Scientist: The target is SH3 domain-binding glutamic acid-rich-like protein from Gastropoda, and the binder is a nanobody.

Target sequence: MTIIVYVTSVTFKKALHTQQNHIETVLKAKQLPYLFIDIAQDTSKKEEMREKCGDETAVAPQIFNDDHYCGDYRSFQLAVEEDTVLSFLKVT

Starting nanobody: EVQLVESGGGLVQPGRSLTLSCAASGFDFEDVQMGWYRQAPGKQRELVAAIQYGATYYADSVKGRFTISRDNAKNSIYLQMNSLRPEDTALYYCAAFFILDGGPLYWGQGTQVTVSS

The predicted pose of the binder on its target:
């Protein structure tokens, strides 16, 4: 079980940068195995992310547990507020 | 400063094996996700494998043939490449992922792997 987060290294939006940092901070605090896939450094990964989300308009960040889609940042933020992060990540 | 030095590339026949190495310096190695990318002439850069403490990722094209590993004591990552194919011919880059700290993605100079009869 590995949490996979598609991220982007190329953005002028502070909000995306902050969102991606928030995800990592939470994953570290939960001591979960995770890694990031940068869709800016391999453009095929953007199409891969969208295909796995089932949404041709999806943008980073997007969060998966192995091949299972968990949600975008808004869904992640709601799970943090509701203290349901582990169920959101399909760990429990 | 941040330095990534790849080595181990070469010319090999199809079906043979190579091990690539990447020595890193200038940062706290064990806190940083590391990976291998490759780029063949006229093609886009491709993520081959990535490793973070507790997790690995492989591109579908290399699953079962390539293995990424990490030695924190030597500040190094490795890519064991088995059953090499002509399609694996590329310049292979070691990468350090500082994306989430607001820093750039760092690359080495690359090491050439050529798989040919």

Numbering runs sequentially along each chain, without an antibody scheme. How does this design sit?

Colleague: The structures and outcomes I describe are all computed predictions, not measurements. The nanobody's framework meets target Ile37, Gln41, Asp42, Thr43 and Lys45. Among its binding loops, CDR1 hydrogen-bonds through Gln33 to the backbone of target Phe36, CDR2 lies around target Leu35, and CDR3 reaches target Ser9, Gln20, Glu24, Phe36 and Asp38.

Scientist: Take binder glycine 54 to alanine and proline 104 to histidine, where neither original has a steady contact. Would this mutant lose grip?

Colleague: No, its predicted grip tightens, making it the baseline, the design to beat. His104 only grazes target Ser9, and Ala54 has no steady partner. Binder Phe97 gains target Val7, Phe36 and Asp38 while binder Ile99 and Leu100 lose contacts, so the benefit may come from CDR3 resettling.

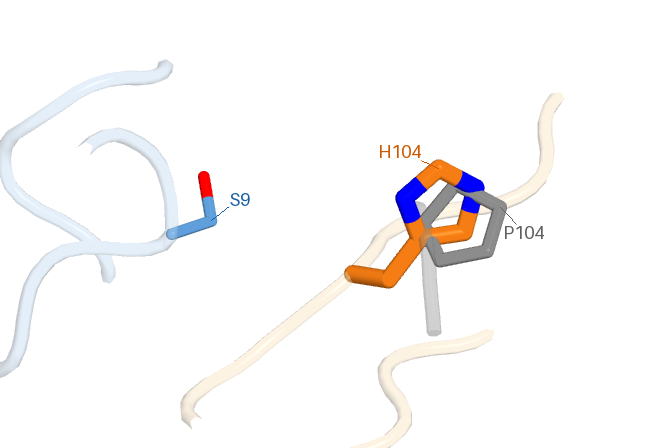
Proline 104 to histidine near target Ser9, with the old side chain gray, the new orange and the target blue. Only one of the repeated predictions is pictured each time, with dashes for its possible hydrogen bonds; the text counts only contacts that most of the models share.

Scientist: Leucine 100 to serine and glycine 103 to valine replace residues that graze target Asn21 and Ser9, respectively. Is binding tighter or looser?

Colleague: Tighter in the prediction, and both replacements carry forward. Ser100 still grazes Asn21, while Val103 nestles against target Val7, Thr8, Ser9 and Gln20, its backbone hydrogen-bonding to His17. Valine probably fills space that glycine leaves empty.

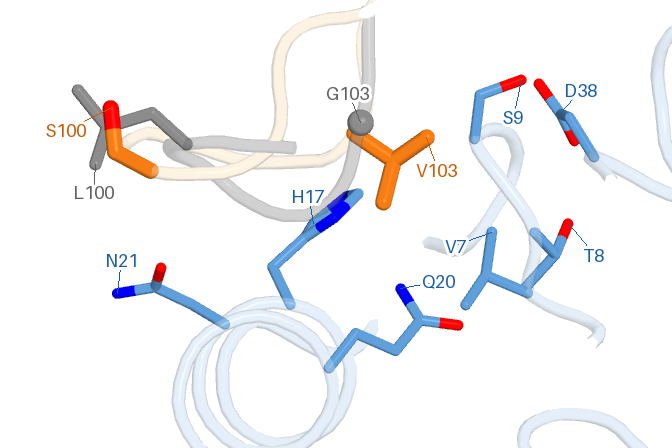
Glycine 103 to valine and leucine 100 to serine, near target Val7, Ser9, His17, Gln20 and Asn21.

Scientist: Binder Tyr57 touches target Ile37 and hydrogen-bonds to Lys45 and Glu48; binder Ile99 touches target Gln20, Asn21, Glu24 and Phe36. Say what tyrosine 57 to arginine with isoleucine 99 to leucine does.

Colleague: It loosens the modelled interaction. Arg57 forms salt bridges with target Glu48 and Asp67 but nears target Lys52, and Leu99 loses Asn21. Repulsion and poorer fit may outweigh the bridges.

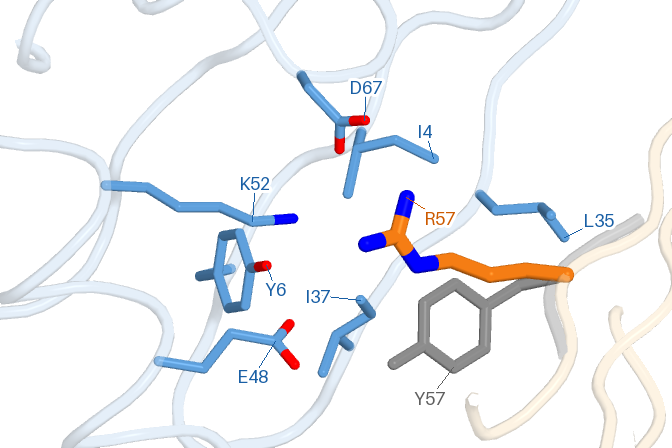
Tyrosine 57 to arginine, near target Ile37, Glu48, Lys52 and Asp67.

Scientist: Binder Gln33 and Ala55 both touch target Leu35, and Gln33 bonds to target Phe36. Which way does binding move with glutamine 33 to phenylalanine and alanine 55 to valine?

Colleague: Sharply downward, as computed. Val55 adds target Thr2, Pro33 and Tyr34, but binder Leu47 loses packing. Phe33 keeps glutamine's neighbours without its hydrogen bond, a plausible cost.

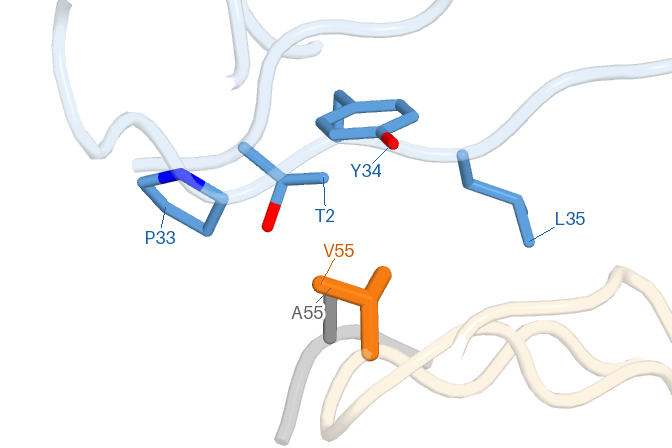
Alanine 55 to valine, near target Thr2, Pro33, Tyr34 and Leu35.

Scientist: Binder Phe97 rests on target Val7 and Phe36, and Gly102 brushes target His17. Is phenylalanine 97 to aspartate with glycine 102 to threonine worse than the baseline?

Colleague: Yes, it is predicted to be far worse. No reliable binding arrangement emerges, so blaming a charge against that nonpolar patch is only inference.

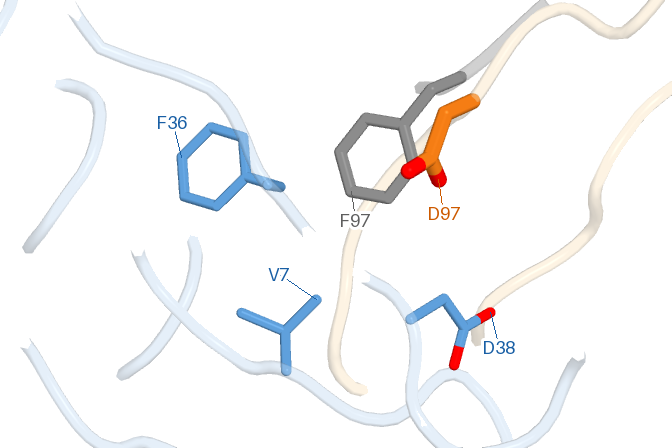
Phenylalanine 97 to aspartate, laid onto the earlier pose, near target Val7, Phe36 and Asp38.

Scientist: Binder Ser100 grazes target Asn21, and Leu105 lies against target Asp38 and Gln41. Briefly, what is expected of serine 100 to leucine with leucine 105 to glutamate?

Colleague: They are expected to diminish binding. Leu100 still grazes Asn21, while Glu105 gives up the packing and probably repels Asp38.

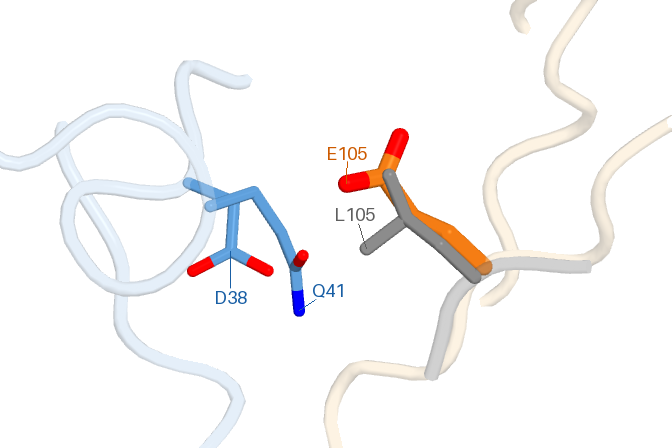
Leucine 105 to glutamate, near target Asp38 and Gln41.

Scientist: Serine 100 to threonine and glycine 102 to arginine alter the light contacts with target Asn21 and His17. Would the grip loosen?

Colleague: No, the predicted grip stays about the same, and the baseline stands. Thr100's backbone bonds to Asn21 and Arg102 leans on His17, but binder Val103 loses target Val7, perhaps offsetting them.

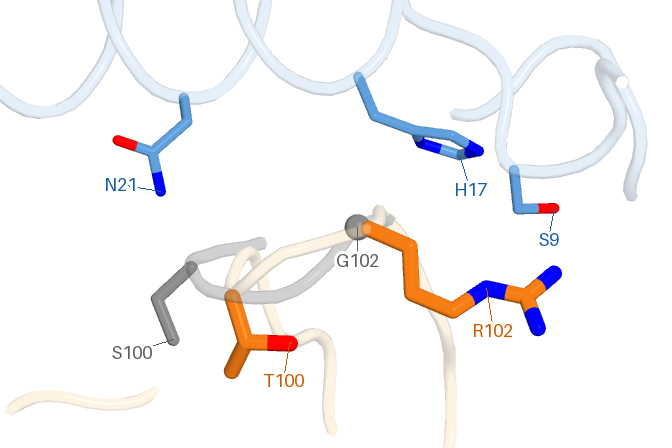
Glycine 102 to arginine and serine 100 to threonine, near target Ser9, His17 and Asn21.

Scientist: Binder Thr56 skims target Leu35, and Phe97 covers target Val7 and Phe36. Is binding tighter or looser with threonine 56 to valine and phenylalanine 97 to histidine?

Colleague: Looser, as modelled. Val56 still skims Leu35, but His97 only brushes target Asp38. A more polar ring seems to suit the nonpolar patch poorly.

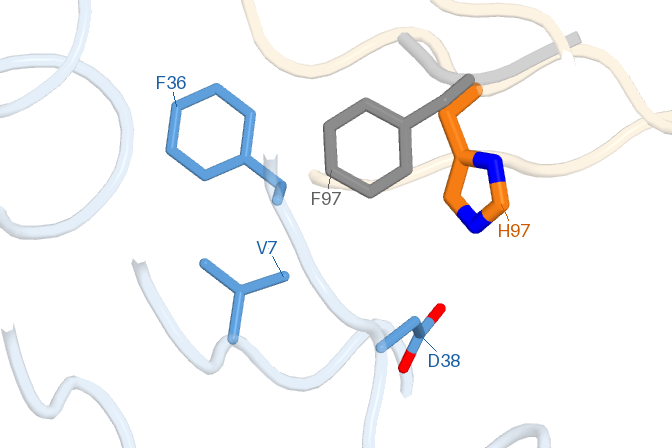
Phenylalanine 97 to histidine, near target Val7, Phe36 and Asp38.

Scientist: Binder Phe97 and Ile99 share target Phe36. Say what phenylalanine 97 to leucine with isoleucine 99 to valine does.

Colleague: Nothing notable; the predicted interaction holds, and the baseline stays. Leu97 loses target Val7 and Val99 loses target Gln20, but both keep nonpolar contact with Phe36, which may matter more.

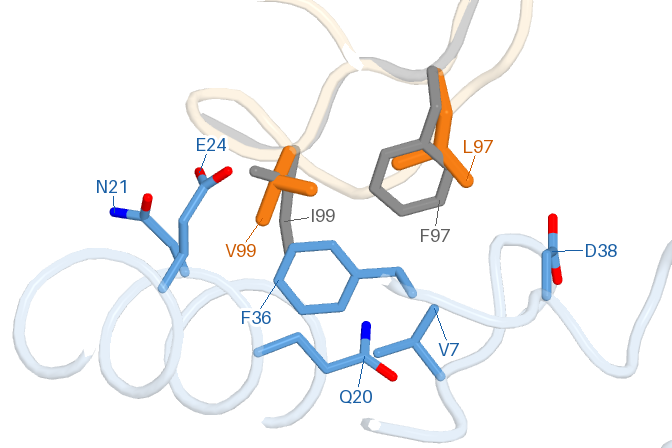
Isoleucine 99 to valine and phenylalanine 97 to leucine, near target Val7, Gln20 and Phe36.

Scientist: Binder Gly102 brushes target His17, and Val103 sits against target Val7 through Ser9 and Gln20. Where does binding go with glycine 102 to serine and valine 103 to histidine?

Colleague: Downward in the prediction. Neither new residue holds a steady contact, suggesting that histidine fits valine's niche poorly.

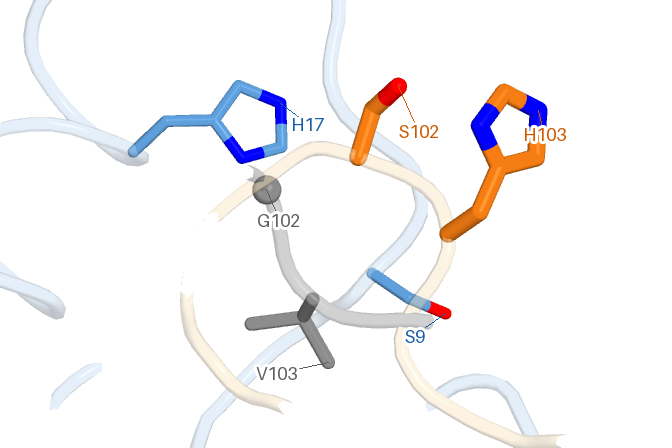
Valine 103 to histidine and glycine 102 to serine, with the old binder laid onto the new pose, near target Ser9 and His17.

Scientist: Binder Val32 has no steady partner, while Tyr57 meets target Ile37, Lys45 and Glu48. Is valine 32 to threonine with tyrosine 57 to aspartate worse?

Colleague: No, it is computed to be about equivalent, and is not kept. Thr32 remains unengaged, and Asp57 only skims target Leu35 and Ile37. Tyrosine's hydrogen bonds appear dispensable.

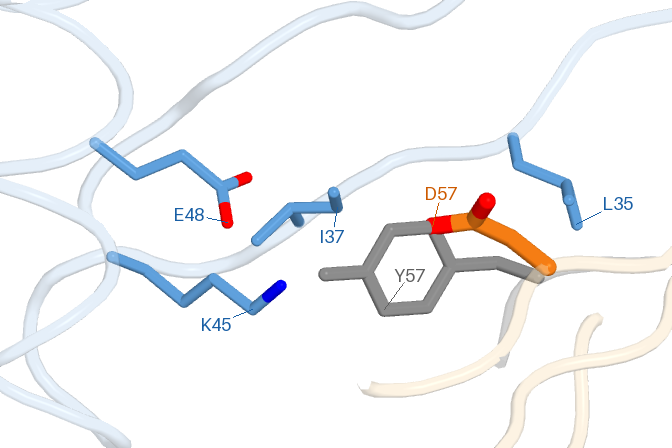
Tyrosine 57 to aspartate, near target Leu35, Ile37, Lys45 and Glu48.

Scientist: Binder Ser100 grazes target Asn21, and Val103 fills its niche by target Val7. In short, what should serine 100 to aspartate with valine 103 to asparagine do?

Colleague: The expected effect is weaker binding. Asp100 just reaches target His17. Asn103 hydrogen-bonds to target His17 and Gln20 but leaves Val7 and Thr8, so polar bonds seem a poor substitute for valine's packing.

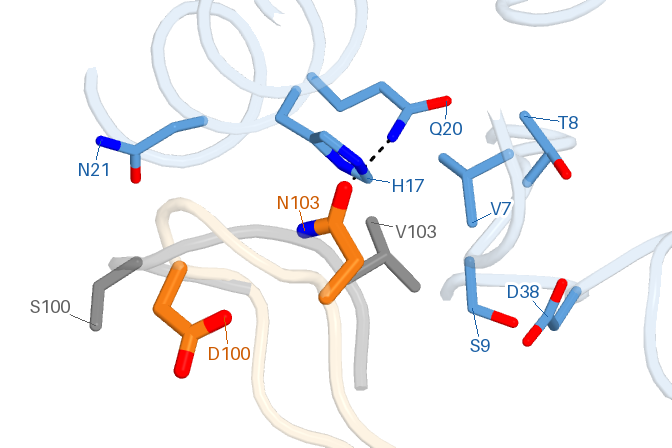
Valine 103 to asparagine and serine 100 to aspartate, near target Val7, Thr8, His17, Gln20 and Asn21.

Scientist: Binder Ala55 touches target Leu35, and Ile99 spans target Gln20, Asn21, Glu24 and Phe36. Would alanine 55 to phenylalanine with isoleucine 99 to threonine lose grip?

Colleague: Yes, the predicted grip loosens greatly. Phe55 adds target Pro33, while Thr99 bonds to Glu24 but loses Gln20 and Asn21. Either bulk at 55 or polarity at 99 could be responsible.

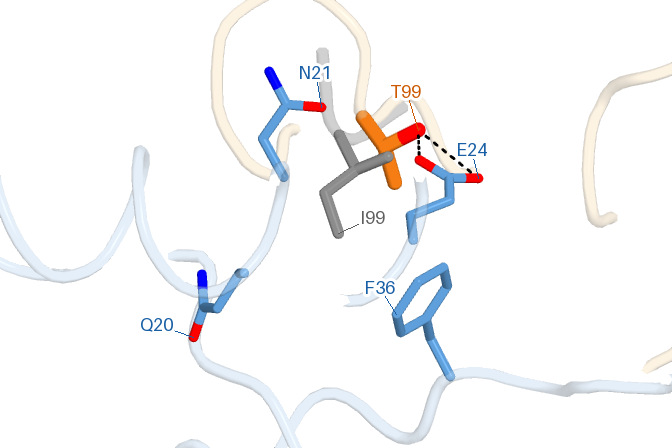
Isoleucine 99 to threonine, near target Gln20, Asn21, Glu24 and Phe36.

Scientist: Binder Gln33 bonds to target Phe36, and Val103 to target His17. Is binding tighter or looser with glutamine 33 to tyrosine and valine 103 to histidine?

Colleague: Far looser, as modelled. Tyr33 touches Phe36 without the backbone bond, and His103 bonds to target Gln20 but misses Val7 and Thr8. The larger rings probably disturb both anchors.

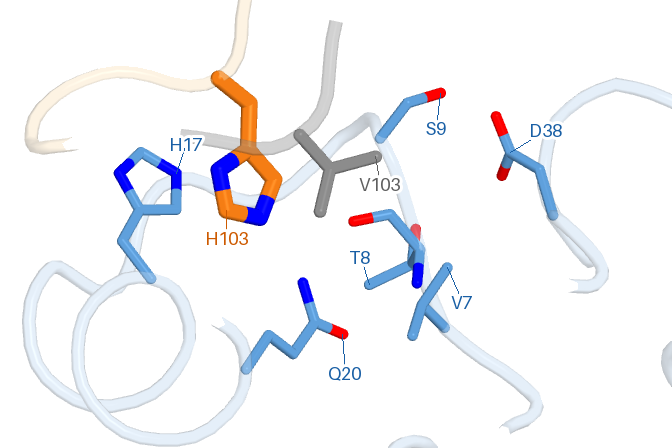
Valine 103 to histidine, near target Val7, Thr8, Ser9, His17 and Gln20.

Scientist: Binder Gln52 touches target Tyr34 and Leu35, and Tyr57 meets target Ile37, Lys45 and Glu48. Say what glutamine 52 to leucine with tyrosine 57 to leucine does.

Colleague: It tightens the predicted interaction, and this mutant becomes the baseline. Leu52 keeps Tyr34, while Leu57 lies on Leu35 and Ile37. Leucines plausibly match this greasy strand, though neither replacement can be credited alone.

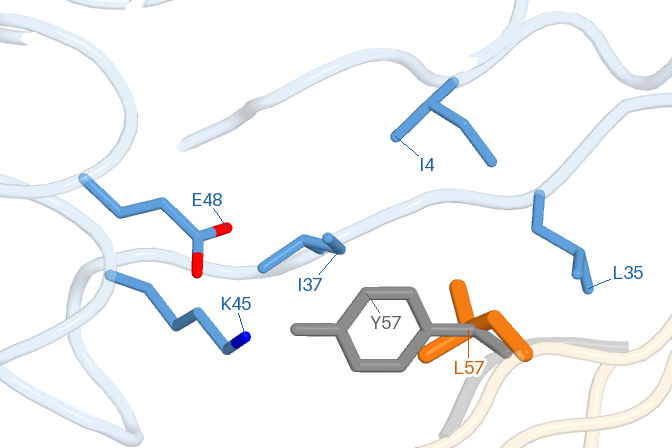
Tyrosine 57 to leucine, near target Leu35, Ile37, Lys45 and Glu48.

Scientist: Binder Ser100 and Gly102 still skim target Asn21 and His17. Which way does binding move with serine 100 to histidine and glycine 102 to serine?

Colleague: Nowhere; the prediction stays about flat, so neither is kept. His100's backbone bonds to Asn21 and Ser102 rests on His17, contacts that apparently add little.

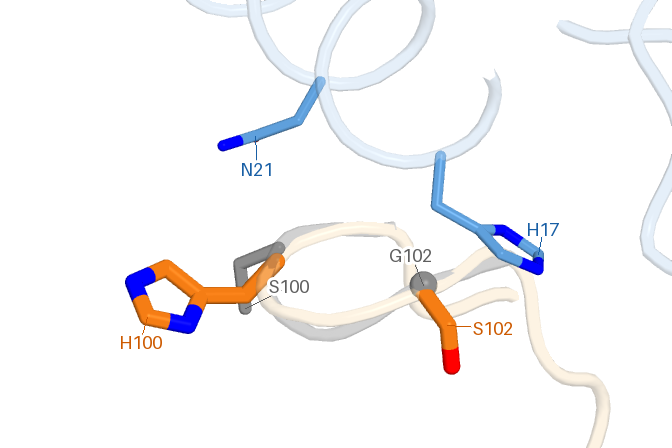
Serine 100 to histidine and glycine 102 to serine, near target His17 and Asn21.

Scientist: Binder Ile51 grazes target Leu35, and Leu105 touches target Asp38 and Gln41. Is isoleucine 51 to leucine with leucine 105 to isoleucine worse?

Colleague: Yes, far worse in the prediction, and the nanobody cannot be placed with confidence. There are no dependable contacts to explain why such mild replacements cost so much.

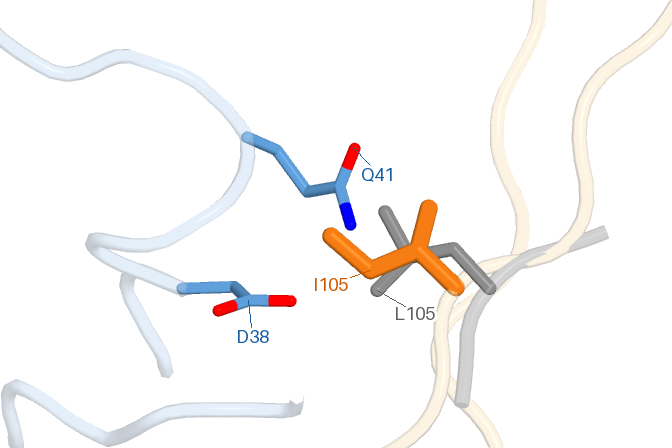
Leucine 105 to isoleucine, laid onto the earlier pose, near target Asp38 and Gln41.

Scientist: Binder Ile99 bridges the target's helix and Phe36, and Leu105 covers target Asp38 and Gln41. Briefly, what is expected of isoleucine 99 to threonine with leucine 105 to arginine?

Colleague: They are expected to diminish binding greatly. Thr99 bonds to target Glu24 but loses Gln20 and Asn21, while Arg105 forms a salt bridge with Asp38 but leaves Gln41. Lost packing likely outweighs the polar gains.

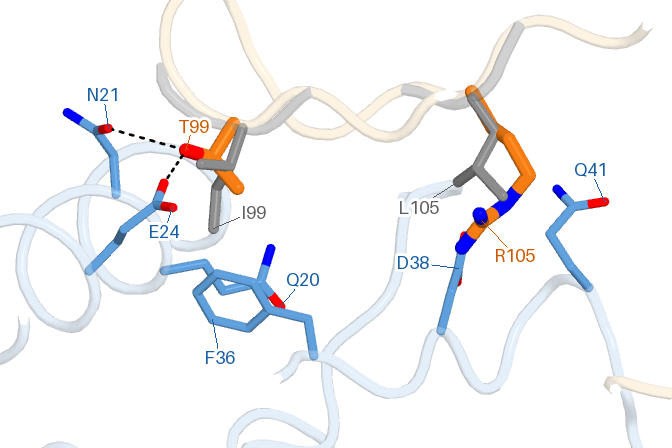
Isoleucine 99 to threonine and leucine 105 to arginine, near target Glu24, Phe36, Asp38 and Gln41.

Scientist: Which design is best overall?

Colleague: The one combining glutamine 52 to leucine, glycine 54 to alanine, tyrosine 57 to leucine, leucine 100 to serine, glycine 103 to valine and proline 104 to histidine. It is predicted to bind far better than the start, with a confidently modelled interface.

Final sequence: EVQLVESGGGLVQPGRSLTLSCAASGFDFEDVQMGWYRQAPGKQRELVAAILYAATLYADSVKGRFTISRDNAKNSIYLQMNSLRPEDTALYYCAAFFISDGVHLYWGQGTQVTVSS

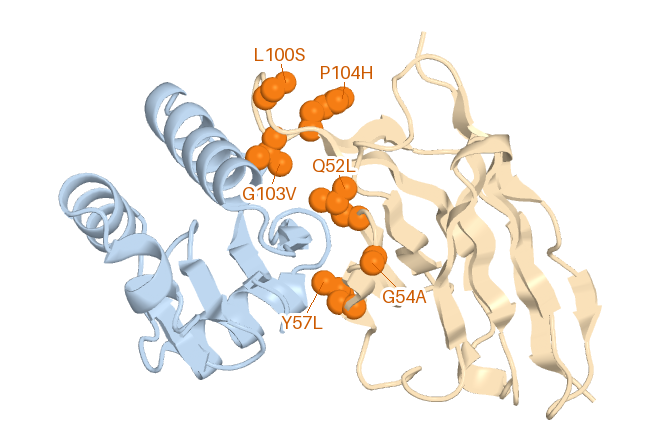
The whole final complex, with the target pale blue, the binder pale orange and side chains differing from the start as orange spheres.

Scientist: What does this target want from a binder?

Colleague: The predictions favor well-fitted nonpolar side chains, though paired replacements leave individual roles uncertain. In CDR3, that means phenylalanine or leucine at 97 and isoleucine or valine at 99 over target Phe36, valine at 103 against target Val7 through Ser9, and leucine at 105 against target Asp38 and Gln41. In CDR2, leucines at 52 and 57 together suit the target strand from Tyr34 to Ile37. The favored design also keeps binder Gln33's hydrogen bond, a small Ala55, and framework Tyr37, Gln44, Arg45, Leu47 and Trp107 around target Gln41 and its neighbours.

Binder positions 100 and 102 tolerate some variety. The predictions argue against aromatic rings at 33, bulk at 55, polar replacements at 97, 99 or 103, and either charge at 105. A new hydrogen bond or salt bridge seems a poor trade wherever it costs that packing.